# Reshaping a helical minibinder against Riesia dihydroneopterin aldolase

A tryptophan on a helix is the most distinctive residue at this site on 7,8-dihydroneopterin aldolase from Riesia. Around it lie an isoleucine, a phenylalanine and several polar or positively charged side chains, all facing a helical minibinder of 94 residues. Every structure and change in binding described here is a computed prediction, with no measurement behind it.

Target sequence: MKKLFIEKLSVFTKVGVYDWEKKIKQRLLIDVQIFQKVHQTLFQNKSDCYLDYTIVSETIVDYLEKNSFKLIEDVAREVLDILSDQFLCSWIKITVFKPNAIPRAKVVGVSIERSLKD

Starting binder: SQLAELERLLDLLVAAVENEDTGRMHQRIDQLNRHISEMRRRDPAVRKWARETLGVIRKVKSDKDRKAIARLFAAQRLTIGRELHAAQEAAANN

Predicted complex (target, then binder):
């Protein structure tokens, strides 16, 4: 089983419930963890198949920078759904951080995980 | 330091916006854009984001919205400043 991880991927997206928040982008940080089963299948002149962290990162950035969200929970859920639909994952965890959202806290965030069993 | 100047300019922008002083607001936005362009960065996305946000503050018509956006932008100064400051310190110390 392989683990791919990306830490603190920086994205700028529209997030928030207030009308003024819809006029600007805010910086979010994304942690991604993906476990993938390594299947030994028939090879036809190909190397082992595995997750490409460049493609995963670009998928997240492209999607988030083109869309708006109300809550960071929605950001995490939609990133998880997109990655689980596009990549073979046995387990996936997404953490979304919103730095400096509360003056007395260094960061606030939400973390979701999903086991992709049949 | 460049971080101290950034913080000073952000406080002045918020004060101008809170007082609804349009002339000073434009002056502070111009000063911030110049200062940010002179700061060397490893992440040009932060510079683009900062310019775009300052542009929205200049253009938005609602004083209530302008105040909220300016306060949000200033509250992120530690994130912006730490990235810029850390890069400059690493280069200076090498």

At the outset, Asp65, Ala68, Ile69 and Leu72 on binder helix 4 gather around target Trp20, while Thr79 and Glu83 reach target Arg27. From helix 3, binder Trp49 lies against target Phe12 and Lys25. Each step applies a set of swaps to the working design, the best binder so far.

## Step 1: T22D/E38V/A68P

T22D/E38V/A68P gives a far poorer predicted binder, so the starting design stays. The helix 2 residues Thr22 and Glu38 have no lasting target contact, whereas Ala68 rests on target Trp20. Proline can strain a helix, but the variant cannot be placed reliably on the target, and no single swap can be blamed.

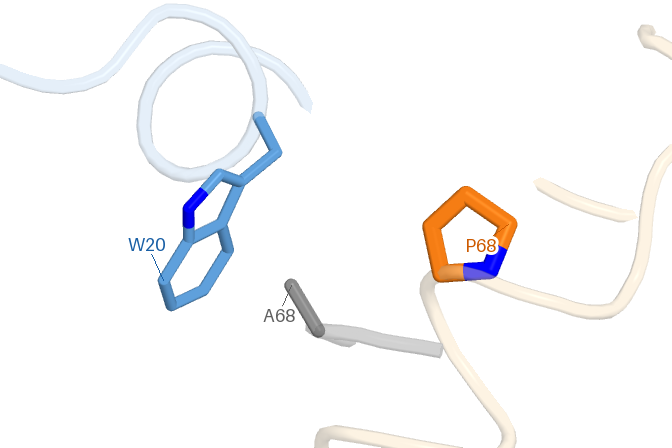
A68P beside target Trp20, with the variant laid onto the earlier design's pose, the old side chain in gray, the new one in orange and the target in blue. In every panel, a dashed line is a polar contact in that particular model; the discussion ignores those that don't recur across predictions.

## Step 2: D65Y/L72F

With D65Y/L72F, the design is a much poorer predicted binder and is dropped. Binder Asp65 normally forms a salt bridge with target Lys23, and Leu72 fits among target Trp20, Ile24 and Gln26. The aromatic replacements remove a charge and may crowd this patch, although their contacts are uncertain.

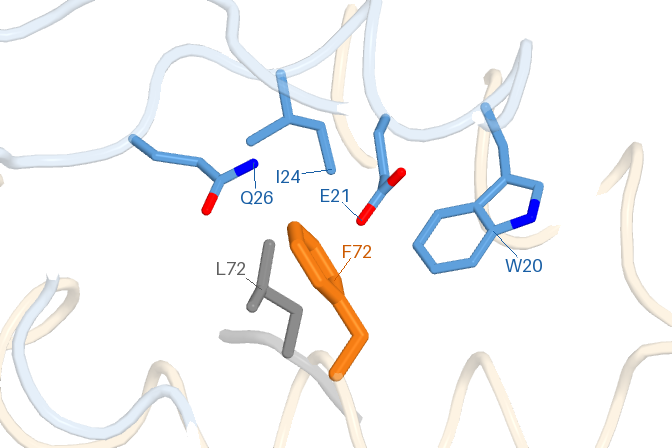
L72F among target Trp20, Glu21, Ile24 and Gln26.

## Step 3: L72F/A75V/T79E

L72F/A75V/T79E, all on helix 4, yields a far poorer predicted binder and is discarded. Binder Ala75 only grazes target Asn100, while Thr79 hydrogen-bonds to it. No dependable arrangement emerges for the variant. Phe72 is shared with step 2, which makes its bulk a suspect.

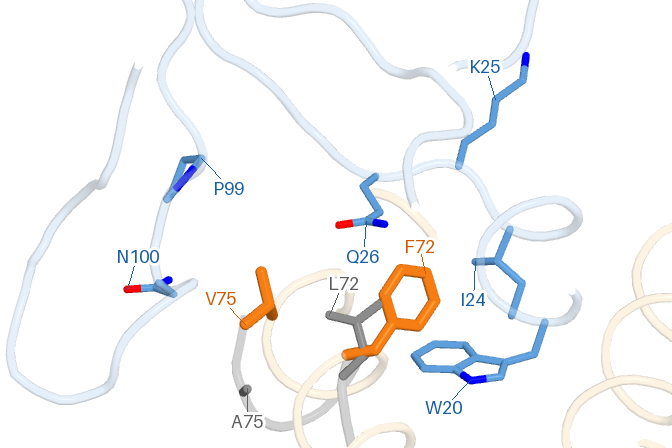
L72F and A75V, with target residues including Trp20, Ile24 and Asn100.

## Step 4: H35L/R82E/L84H

H35L/R82E/L84H makes a better predicted binder, which becomes the working design. Position 35 on helix 2 and positions 82 and 84 on helix 4 hold no persistent contact with the target before or after, so contacts do not explain the gain. A more negative binder may suit a site rich in lysine and arginine.

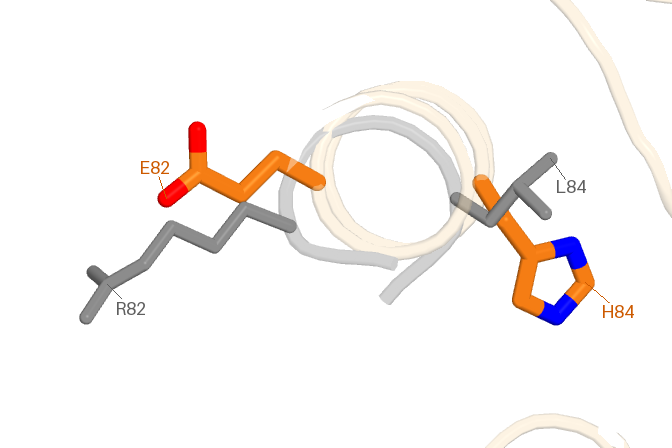
R82E and L84H, with no target residue near enough to draw.

## Step 5: V60L/A68V/L78Y

After V60L/A68V/L78Y, the design is a much poorer predicted binder, and the swaps are abandoned. Binder Val60, in a loop, brushes target Lys23, and Leu78 on helix 4 brushes target Asn100. A branched valine at 68 might sit badly against target Trp20, but the variant's placement is too uncertain to tell.

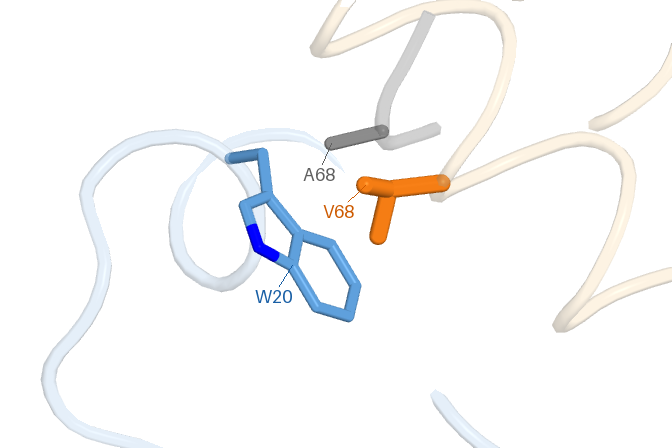
A68V next to target Trp20.

## Step 6: L35H/D63L/A68P

L35H/D63L/A68P produces a far poorer predicted binder and is not kept. Of the original residues, only Ala68 steadily touches the target, at Trp20, and the new contacts cannot be trusted. Binder Asp63 sits early in helix 4, where aspartate often stabilizes a helix, so its loss could matter as much as the proline.

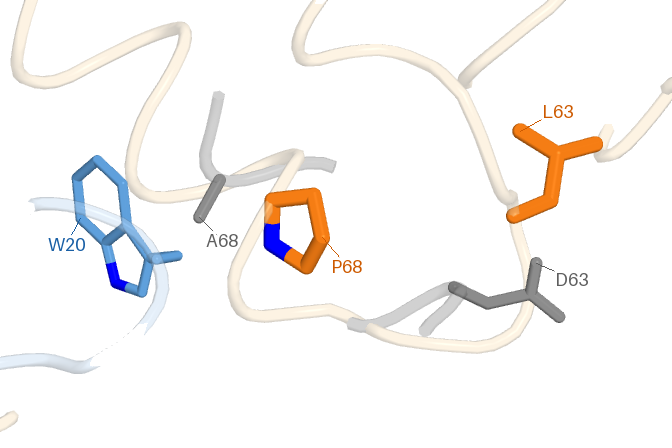
A68P and D63L with target Trp20, the variant overlaid on the earlier design's pose.

## Step 7: V46M/I69L

The V46M/I69L variant is a far poorer predicted binder and is set aside. On helix 3, Met46 keeps valine's contact with target Phe12 and adds target Arg27. Leu69 meets target Trp20 and Ile24 as isoleucine does, yet binder Asp65 loses its salt bridge to target Lys23. The new shapes may shift helix 4 enough to separate the charges.

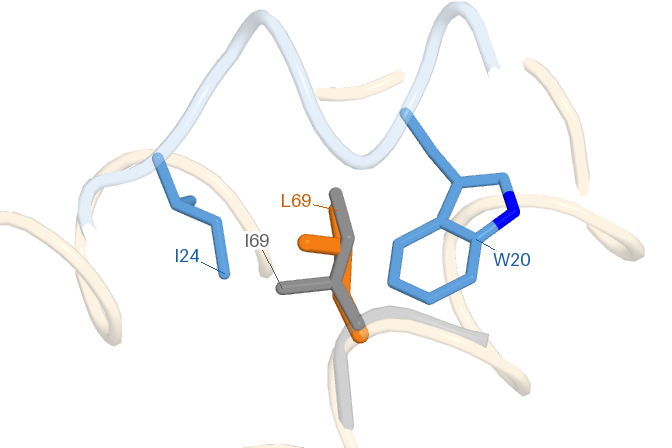
I69L against target Trp20 and Ile24.

## Step 8: A45M/V46S/A75Q

A45M/V46S/A75Q results in a poorer predicted binder, leaving the working design unchanged. Binder Ala45 and Val46 on helix 3 both lean on target Phe12. Met45 merely skims that ring and target Glu65, Ser46 hydrogen-bonds to target Arg27 instead, and position 75 still hardly reaches target Asn100. The new hydrogen bond apparently cannot repay the lost nonpolar contact.

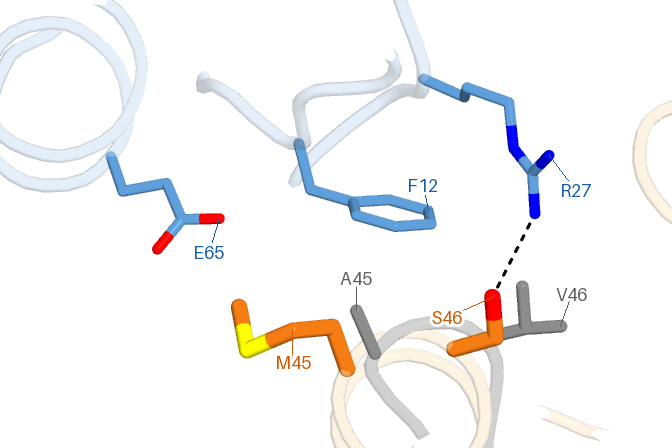
A45M and V46S with target Phe12, Arg27 and Glu65.

## Step 9: T53I/D65N

Swapping in T53I/D65N gives a much poorer predicted binder, which is dropped. Thr53 on helix 3 lightly touches target Ile24 beforehand, and the variant has no reliable placement. Asparagine resembles aspartate in shape but cannot form a salt bridge with target Lys23, so lost charge is a plausible cause, though Ile53 may contribute.

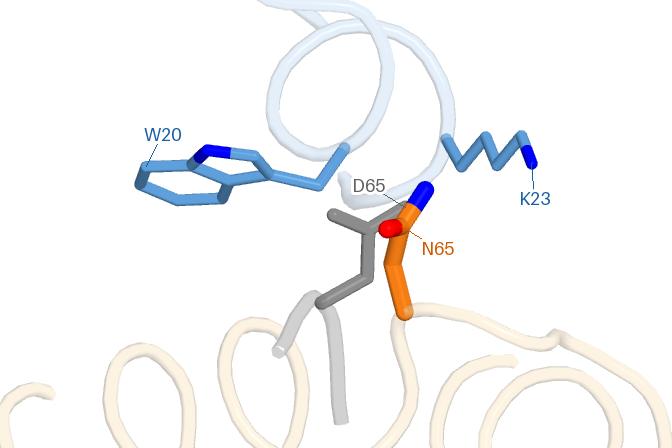
D65N near target Trp20 and Lys23.

## Step 10: V46I/D65E/Q76R

V46I/D65E/Q76R is a poorer predicted binder and is not carried forward. Ile46 still meets target Phe12, and Glu65 preserves the contacts with target Trp20 and Lys23. Where Gln76 on helix 4 grazes target Pro99 and Asn100, arginine hydrogen-bonds to target Gln26 and the Asn100 backbone. These seemingly favorable contacts leave the decline unexplained.

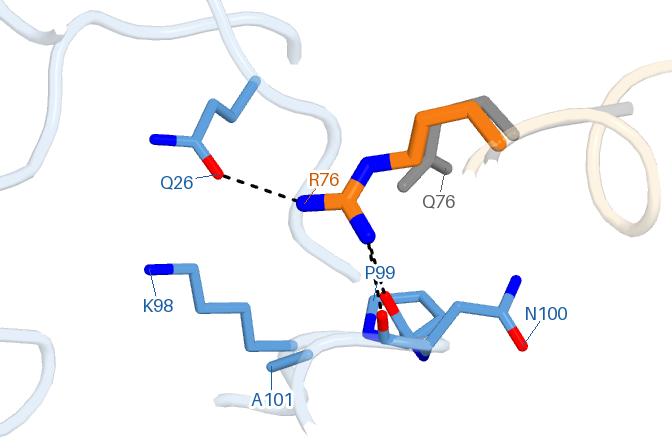
Q76R with target residues including Gln26, Pro99 and Asn100.

## Step 11: V60L/I69V

V60L/I69V leaves a poorer predicted binder, so the working design stands. Position 60 remains at the fringe of target Lys23, and Val69 still touches target Trp20 and Ile24. However, binder Ala45 leaves target Phe12 and the Asp65 salt bridge breaks. As in step 7, Ile69's exact shape may help align its neighbors.

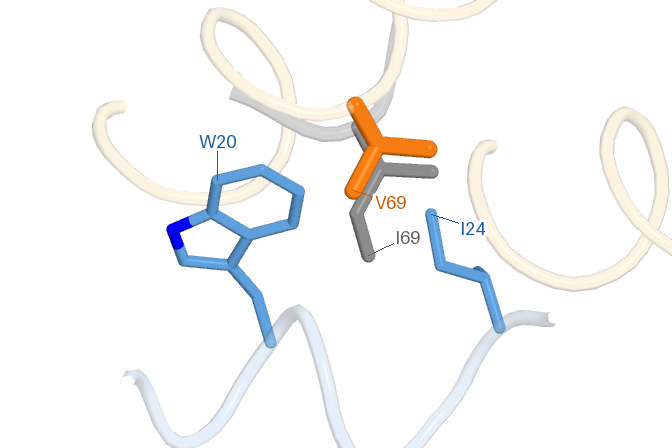
I69V beside target Trp20 and Ile24.

## Step 12: P44A/L72S

With P44A/L72S comes a far poorer predicted binder, which is discarded. Position 44 on helix 3 has no stable target contact in either form. Ser72 retains target Trp20 but gives up leucine's reach to target Ile24 and Gln26. The cause could be this lost contact, an effect of removing proline from helix 3, or both.

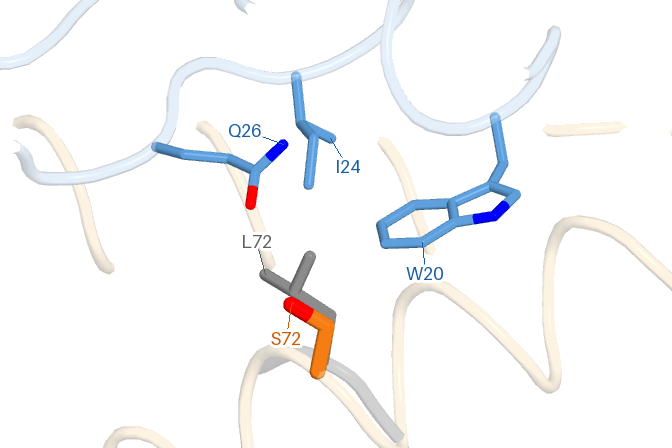
L72S with target Trp20, Ile24 and Gln26.

## Step 13: A68P/L72S

A68P/L72S gives a better predicted binder and becomes the working design. Pro68 rests on target Trp20 as alanine does, Ser72 again keeps only Trp20, and binder Ala45 parts from target Phe12.

Proline rings often stack well on tryptophan, and a small residue one helical turn away might allow that fit, although the contacts do not establish this. Both swaps appear earlier in far poorer variants, so a combination's outcome is no verdict on each member.

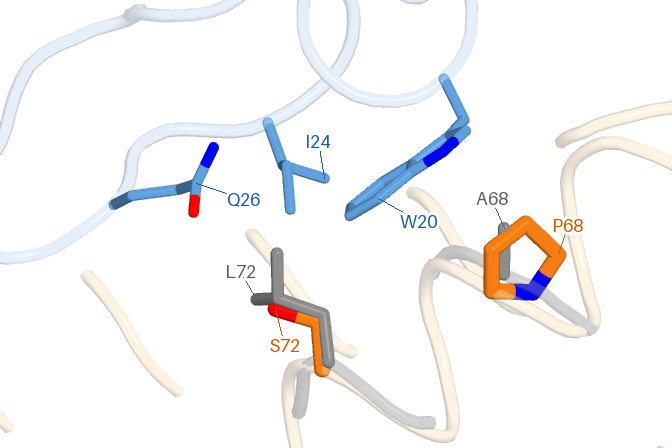
L72S and A68P facing target Trp20, Ile24 and Gln26.

## Step 14: R40F/S72A

The R40F/S72A variant is a poorer predicted binder and is not adopted. Loop position 40 makes no lasting target contact either way, and Ala72, like serine, touches target Trp20. Binder Thr53, Ala75 and Glu83 gain contacts with target Ile24, Asn100 and Arg27, respectively. Binder Glu82 loses a salt bridge to Arg27 that the working design has by now acquired. That loss or the missing serine hydroxyl might matter.

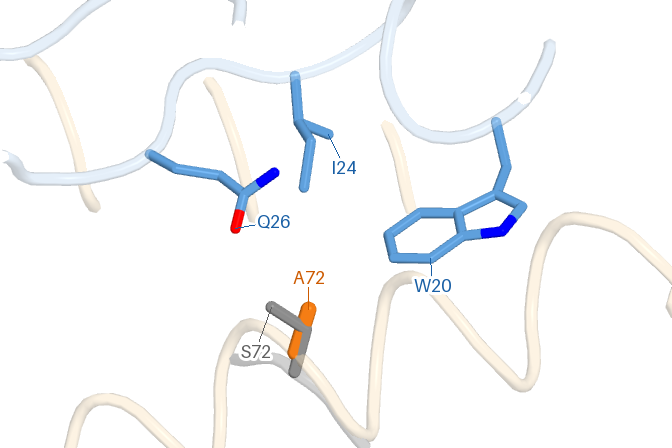
S72A near target Trp20, Ile24 and Gln26.

## Step 15: D65R/P68T/A90I

D65R/P68T/A90I makes a much poorer predicted binder and is rejected. Its position on the target is unresolved. Arginine at 65 could repel target Lys23, and threonine at 68 removes the proline ring from target Trp20. Ala90, late in helix 4, has no regular contact to lose.

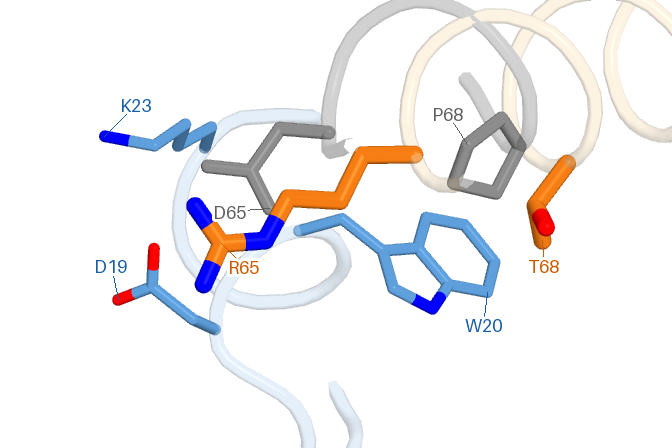
D65R and P68T with target Asp19, Trp20 and Lys23.

## Step 16: L35H/R40F/R77M

L35H/R40F/R77M yields a better predicted binder, and the swaps are kept. These positions, in helix 2, a loop and helix 4, lack sustained target contact before and after, so the effect is probably indirect. Binder Thr53, Ala75 and Gln76 settle against target Ile24, Asn100 and Gln26, respectively. Meanwhile, binder Val46 leaves target Phe12, and Thr79 and Glu82 let go of target Arg27. Step 14 shares both R40F and the lost Glu82 bridge, which points suspicion there toward S72A.

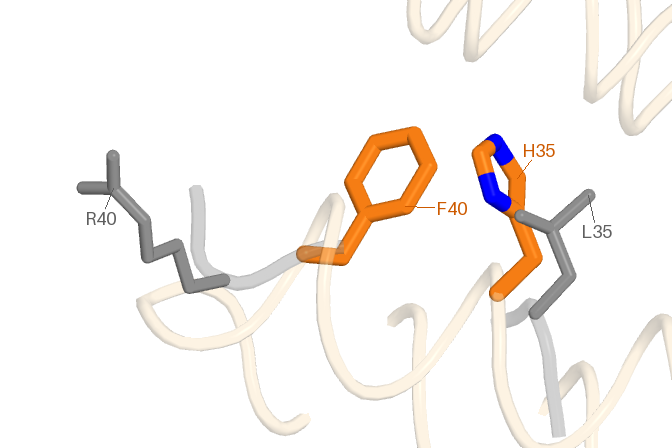
L35H and R40F, with no target residue within drawing range.

## The resulting design

The design from step 16 is the best overall, a far better predicted binder than the start, with a confidently modelled interface. It carries R40F/A68P/L72S/R77M/R82E/L84H, position 35 having returned to histidine.

Final binder: SQLAELERLLDLLVAAVENEDTGRMHQRIDQLNRHISEMFRRDPAVRKWARETLGVIRKVKSDKDRKPIARSFAAQMLTIGEEHHAAQEAAANN

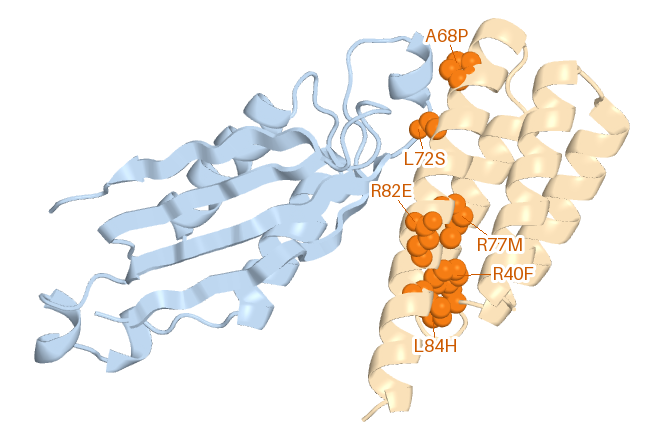
The whole final complex, with the target pale blue, the binder pale orange and side chains that differ from the start as orange spheres.

## What this target wants

The predictions favor a close fit around target Trp20 and Ile24. Binder Pro68 and Ser72, beneficial as a pair, join Ile69 against the tryptophan, while Thr53, Val56 and Ile69 cover the isoleucine. Position 65 appears to need a negative charge for target Lys23, with aspartate the best-supported choice.

Elsewhere, the favored design lays aromatic Trp49 against target Phe12 and Lys25, and nonpolar Ile80 against target Phe12 and Arg27. Polar Gln76 and acidic Glu83 engage the backbone and charge of Arg27, while small Ala75 and hydrogen-bonding Thr79 meet target Asn100. Binder positions 49, 56, 80 and 83 are never varied, so their roles rest on modelled contacts alone.

The predictions disfavor combinations that remove the charge at binder position 65, reshape Ile69, or put valine or threonine at 68 or phenylalanine at 72. Since every swap is tested in company, these preferences are inferences, and they depend on the rest of the binder, including positions away from the interface.